# A two-helix minibinder against BgtE-5889

BgtE-5889 is a protein of the powdery mildew fungus Blumeria graminis. The site addressed here comprised several β-strands and their adjoining loops, against which a 68-residue minibinder laid two helices. All structures and effects on binding described below were computed rather than measured, and however plausible, they remain predictions.

Target sequence: MRSANLASLSLFFGFLILESAADYVCSGGTRIPDNDVEARANQIYSRGVSLNASRTPGQDRVEDIEFDGDADSGDLAFTGDFYPQITSSGTYKITVDYPSKKILLLETTVFVGGNIVVNCKKH

Starting binder: MNFSEEEYDEMLTMLVEGYLEVEARMRRTGSDSEADKMILRLLYQMAPIVQKKAKEERRRERRRRAAQ

This is the structural model for those sequences.
């Protein structure tokens, strides 16, 4: 029984959560639909799980997935590139928790005299 | 004294958006004052420092969680 997930209960009352479902807002004003972020996050998670099976402990990267932590420590996360359809410019990365699949970060790179990585905010 | 990851992230966002806003204002007005250039340089120099601290605090929190 999922007594702690109030958002799931609210979804049953109507479309307001979907209509008000957050966009991620990134510096410079780009808004990225939550569904697009979630779709890519699921791909990153599945690929991260697969690549982690052959990963050397402590290895930071395998192919297109960056790893933070290890499964044995209980603190493992996967980071991958994200190419949102809403924009053809910019670089984005999503970080996803293992095993919860929670999206920990959506990051964008902004040029402000140099490249700076900044988190996007979920509304 | 350390701020939380969230606090450093908010600071970083403000620095980056401030930089972009000053830059845009200079473009709109045609301004190129030495004061504005100095402000942009300061924001540019501070942003990577705050970014580093945000990352360090995230790792510190994850290490604390893992040690339980």
């Amino acid at each position: 029984m999922r007594s702690a997930n109030l958002a799931s209960l609210s979804l049953f009352f109507g479309f307001l959560i979907l209509e008000s479902a957050a966009d991620y807002v990134c510096s410079g004003g780009t808004r990225i639909p939550d569904n697009d972020v979630e779709a890519r996050a699921n791909q990153i998670y599945s690929r991260g799980v697969s690549l982690n099976a052959s990963r050397t402990p402590g290895q930071d990267r395998v192919e297109d997935i960056e790893f933070d932590g290890d499964a044995d420590s209980g603190d493992l996360a996967f980071t991958g590139d994200f190419y949102p359809q809403i924009t053809s410019s910019g670089t984005y990365k999503i970080t996803v928790d293992y095993p919860s699949k929670k999206i920990l970060l959506l990051e964008t790179t902004v040029f402000v005299g140099g490249n700076i990585v900044v988190n996007c905010k979920k509304h | 004294m350390n701020f939380s990851e969230e606090e450093y992230d908010e600071m970083l966002t403000m620095l980056v958006e401030g930089y972009l806003e000053v830059e845009a204002r200079m473009r709109r007005t045609g301004s190129d004052s030495e004061a504005d250039k100095m402000i942009l340089r300061l924001l540019y120099q501070m942003a990577p420092i705050v970014q580093k601290k945000a990352k360090e605090e995230r790792r510190r929190e994850r290490r604390r969680r893992a040690a339980q």

On binder helix 1, D9 hydrogen-bonded to target N119, while L12, V16, Y19 and L20 covered target V110, V112, I116 and V118. On helix 2, Y44 met target G113 and G114, A47 and P48 rested on target I116, and Q51 hydrogen-bonded to the backbone of target V117. Further along, binder R58 lay on target L105, R62 formed salt bridges with target D68 and D75, and R65 also paired with that D75.

Each design was made from, and compared with, the best binder so far, called the incumbent. All mutations were in the binder.

## The strand face and its edges

Design 1 combined E10G and T13A in helix 1 and ranked worse. E10 had only grazed target K121, and T13 target V118 and N119; neither replacement held a lasting contact. Such marginal losses explain little, and glycine may instead have destabilized the helix.

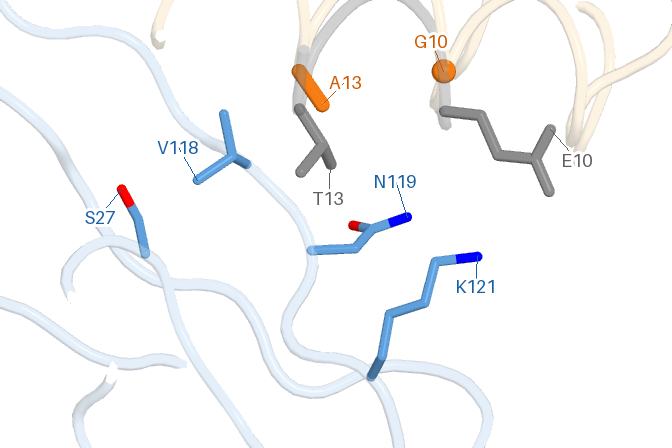
E10G and T13A near target V118, N119 and K121, with old side chains in gray, new ones in orange and target residues in blue. Each close-up shows one of several predicted models, with close polar atoms joined by dashes; a bond that most other predictions lack is treated as absent in the text.

Design 2, carrying L20W and Y44L, was a far poorer predicted binder. L20 had sat against target V110 and V112, and Y44 against target G113 and G114, but the mutant could not be placed reliably. Tryptophan may have crowded the valines, or leucine may have covered the glycine loop less well than a flat ring.

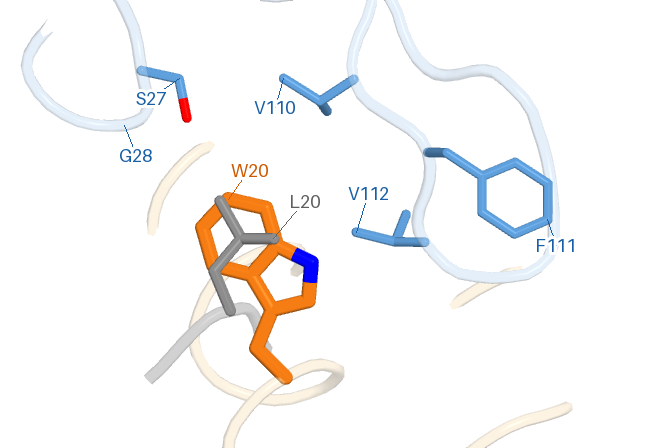
L20W beside target S27, G28, V110, F111 and V112.

In design 3, A47V and R62K were predicted to weaken binding greatly. No dependable binding mode emerged. A branched valine may have fitted poorly where alanine met target I116, and lysine, despite its charge, lacks the broad guanidinium group with which R62 bridged target D68 and D75. Either could have been responsible.

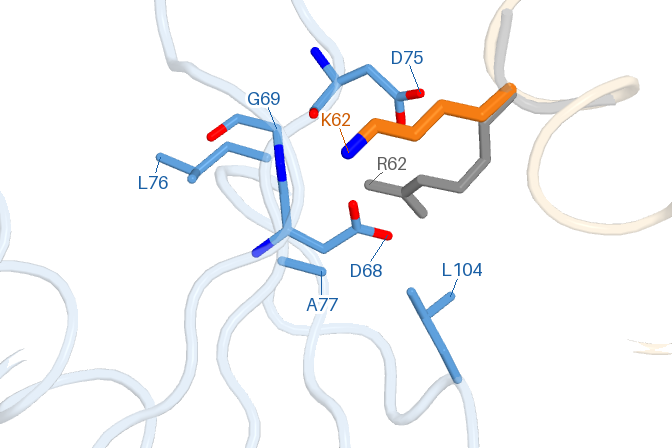
R62K, laid onto the earlier design's pose, with target D68, D75, L76 and L104.

Design 4 introduced D9S and L20Y, and computed binding went down. S9 kept the hydrogen bond to target N119 but not the packing. Y20 reached the backbone of target F111 and stayed on V112, but left V110. Elsewhere, binder E5 gained a hydrogen bond to target N119, V16 traded target V118 for V112, and Y19 lost its hydrogen bond to the backbone of target G113. The new polar contacts apparently did not repay the disturbed packing.

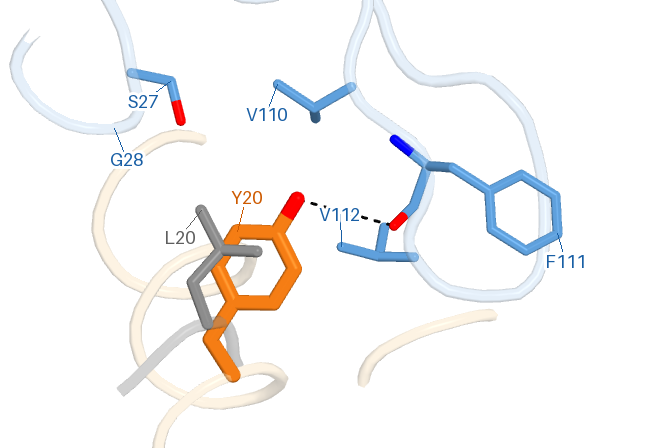
L20Y with target V110, F111 and V112.

Design 5 paired E5D with R62E and ranked far worse. Its position on the target was uncertain. Binder E5 had only brushed target L105, so the likelier cause was the charge reversal at position 62, which would set a carboxylate against target D68 and D75.

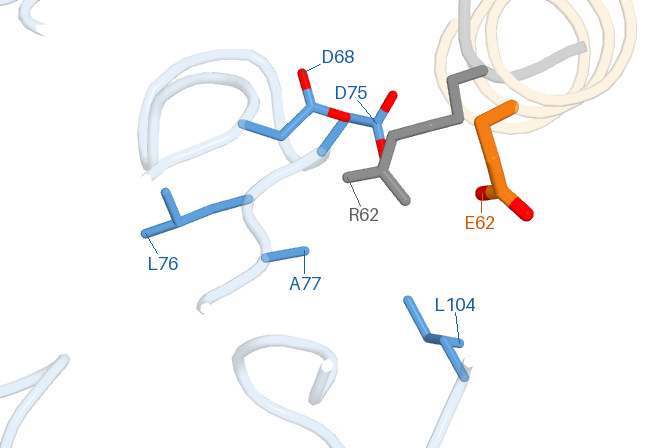
R62E, overlaid on the earlier design's pose, near target D68 and D75.

## The glycine loop and the track of helix 2

Design 6, with Y19W and R59K, was a better predicted binder and became the incumbent. W19 lay against target V112 and G113, replacing the tyrosine's backbone hydrogen bond with packing. Binder Q51 gained contact with target I116, while L20 lost target V112. Neither residue at position 59 engaged the target steadily. The broad indole may have suited the loop, although the two mutations were not separated.

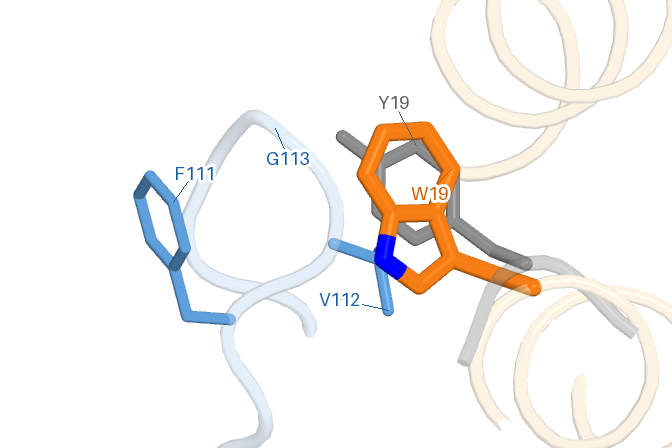
Y19W beside target F111, V112 and G113.

Design 7 placed A47E and A66V in helix 2, and computed binding fell sharply. The alanines had touched target I116 and D75, respectively, and the mutant found no convincing placement. Both mutations plausibly mismatched their surroundings, bringing a charge to a hydrophobic side chain and nonpolar bulk to an acid.

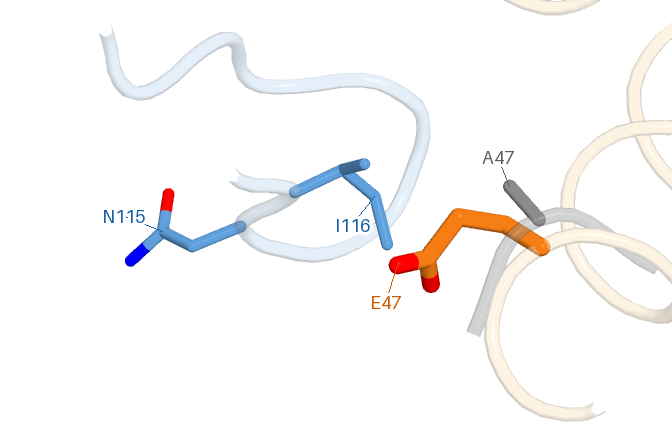
A47E, laid onto the earlier design's pose, with target N115 and I116.

Design 8 combined the reversion W19Y with R58W and was predicted to strengthen binding greatly. It became the incumbent, retaining K59. Whereas R58 had lain on target L105 alone, W58 spread across target T95, L104 and L105. Y19 recovered its hydrogen bond to target G113, L20 regained target V112, and D9 added packing on target N119 and a salt bridge to K121. Burial of a largely nonpolar patch by the indole was a reasonable explanation, though the reversion may have contributed.

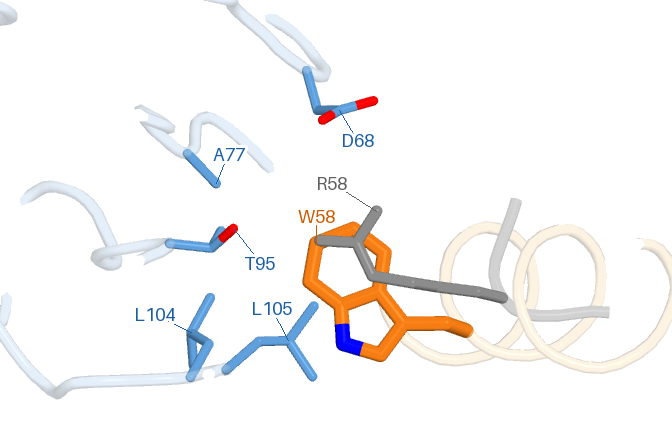
R58W among target D68, A77, T95, L104 and L105.

Design 9, bearing Y19V and Q51R, ranked about level with the incumbent and was not kept. V19 still touched target V112 but could not hydrogen-bond to G113. R51 gave up target I116 and the bond to the V117 backbone for a salt bridge with target E107, which binder K55 lost. Binder V16 left target I116 and, with Y44, gained target V112. These exchanges may have roughly cancelled.

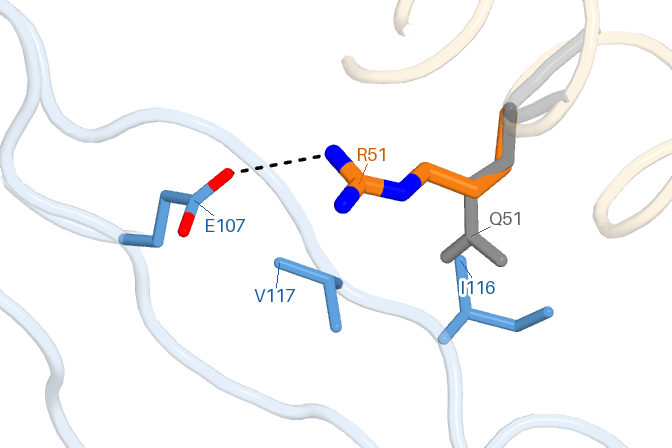
Q51R with target E107, I116 and V117.

In design 10, E5D and K59R left computed binding essentially unchanged, and the incumbent stayed. D5 lost only a fleeting contact with target N119. In the incumbent, K59 now formed a salt bridge with target D68, and arginine preserved it, suggesting that either base could serve.

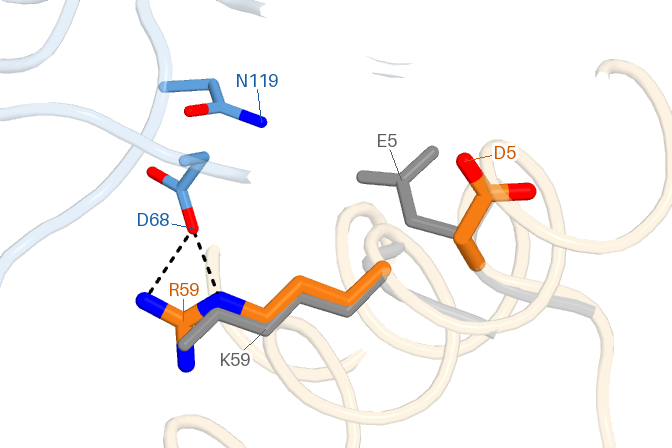
K59R and E5D with target D68 and N119.

## The valine-rich patch and its rim

Design 11 carried V16P and Y19W and was expected to be a much weaker binder. V16 had nestled among target V110, I116 and V118, with Y19 on the neighbouring loop, but the mutant gave no reliable complex. Since W19 had been accommodated in design 6, suspicion fell on proline, which interrupts a helix's backbone hydrogen bonding.

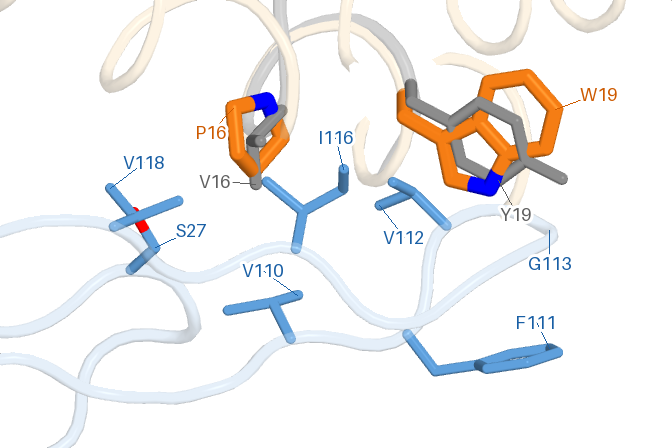
V16P and Y19W, overlaid on the earlier design's pose, with target V110, V112, G113, I116 and V118.

Design 12 joined E17I to Q51R and ranked far worse. I17 lost the glutamate's hydrogen bond to target S27, and R51 again exchanged its backbone bond for a salt bridge to target E107. Binder Y44 gained contacts with the loop, but V16, Y19 and L20 lost their links to target I116, G113 and V110, respectively. Q51R had been tolerated in design 9, so isoleucine or the combination may have unsettled helix 1.

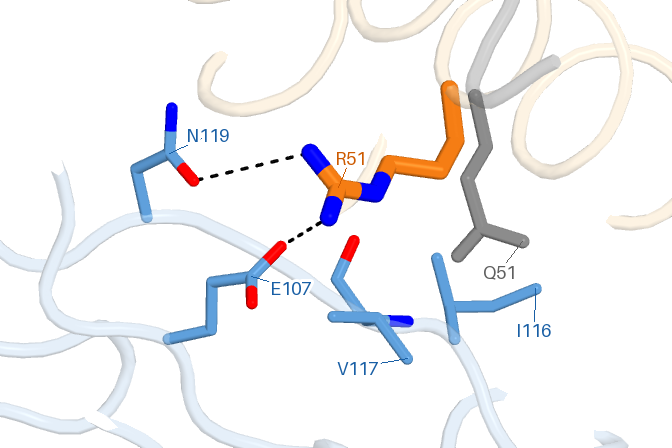
Q51R near target E107, I116, V117 and N119.

With V16F and R63K, design 13 showed a large drop in computed binding. No trustworthy pose was obtained. Binder R63 had scarcely reached target D75 and its replacement was conservative, so phenylalanine was more probably at fault, being too large for the space among target V110, I116 and V118.

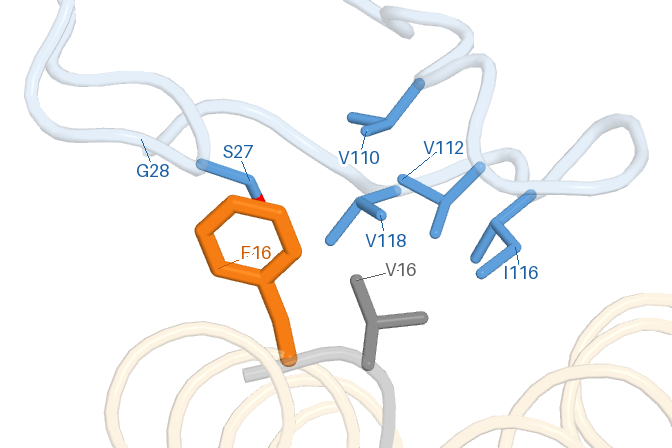
V16F with target V110, V112, I116 and V118.

## The loops at either end of the site

Design 14, containing Y19H and R62A, was a far poorer predicted binder. In the incumbent, R62 hydrogen-bonded to the backbone of target D75 and L76, lay against D75 and L104, and paired with D97. Alanine retained only target L104, while H19 kept target V112 without the bond to G113. The binder shifted: K55 and Y44 gained packing, but D9 left target N119 and L12 left target I116. Loss of the arginine's network plausibly allowed this movement.

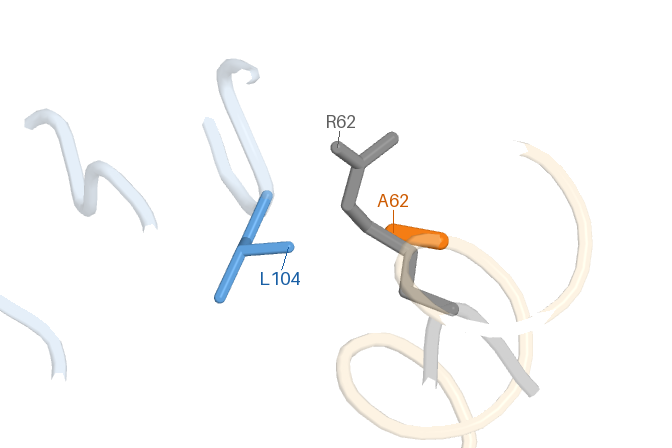
R62A beside target L104, with the old binder laid onto the new pose.

Design 15 brought together A47V and A66R, which were predicted to weaken binding severely. R66 kept the alanine's contacts with target G74 and D75 and added a salt bridge to the latter. V47 still touched target I116, but binder L12 and V16 both lost it, and Y44 replaced Y19 as the hydrogen-bond partner of target G113. Extra bulk at position 47 may have displaced helix 1, consistent with designs 3 and 7.

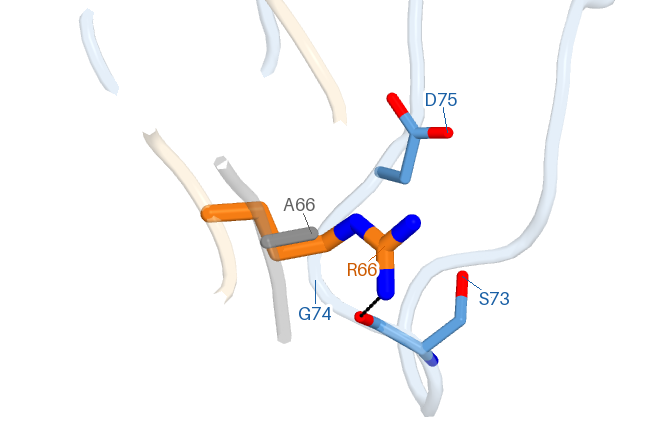
A66R with target S73, G74 and D75.

Design 16, with E17A and Y19L, ranked about the same and was not carried forward. The hydrogen bonds to target S27 and G113 disappeared, while L19 stayed on target V112 and binder Y44 joined it there. Neither bond appeared essential, so losing the one to target S27 probably did not by itself explain design 12.

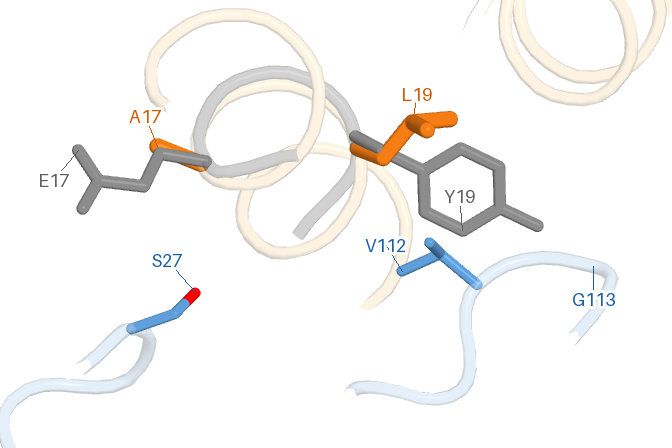
Y19L and E17A near target S27, V112 and G113.

Design 17 combined Y19W with R62Y and was expected to be a weaker binder. W19 again covered target V112 and G113. Y62 lay on target D75, A77 and L104 and kept the bond to the L76 backbone, but met D97 with a hydrogen bond in place of a salt bridge. Binder L20, W58 and A66 lost target V112, T95 and G74, respectively. Tyrosine seemed only a partial substitute for arginine, although its effect was not isolated.

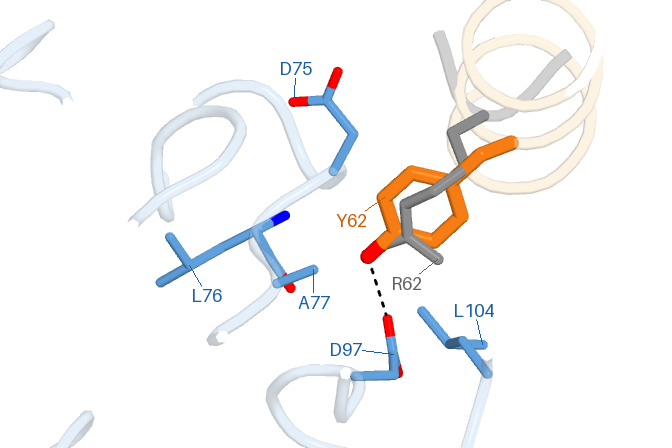
R62Y among target D75, L76, A77, D97 and L104.

## The interface as a whole

Design 8 was the best overall. It differed from the starting binder by R58W and R59K, ranked far better, and had a confidently predicted interface.

Final binder: MNFSEEEYDEMLTMLVEGYLEVEARMRRTGSDSEADKMILRLLYQMAPIVQKKAKEEWKRERRRRAAQ

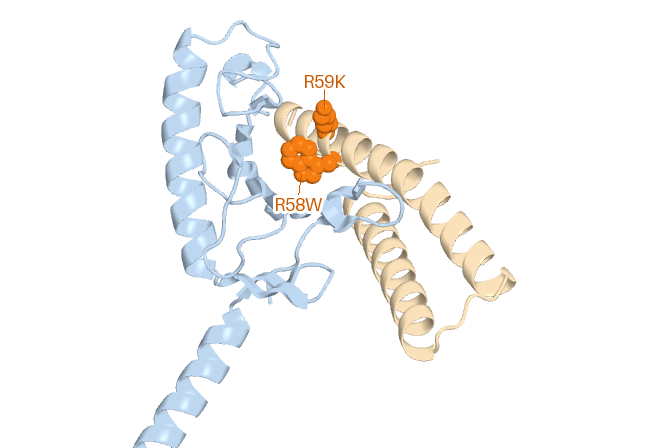
The final complex, with the target in pale blue, the binder in pale orange and the side chains changed by R58W and R59K as orange spheres.

The predictions favored a binder that covered target V110, V112, I116 and V118 with closely fitted aliphatic residues: L12, V16 and L20 on helix 1, and A47 and P48 on helix 2. Binder D9 and Q51 bordered this core with polar contacts. Position 19 was more permissive, as tyrosine, tryptophan, leucine and valine each reached target V112 in a design that held or improved its rank.

Further along helix 2, the favored arrangement placed tryptophan at position 58 over target T95, L104 and L105, lysine or arginine at 59 beside target D68, and arginine at 62 to engage target D97 and the backbone of D75 and L76.

The predictions argued against proline or phenylalanine at binder position 16, large aromatics at 20, residues larger than alanine at 47, and replacement of R62, although each inference rested on paired mutations. They also favored preserving the hydrophobic packing over adding a salt bridge or hydrogen bond at its expense.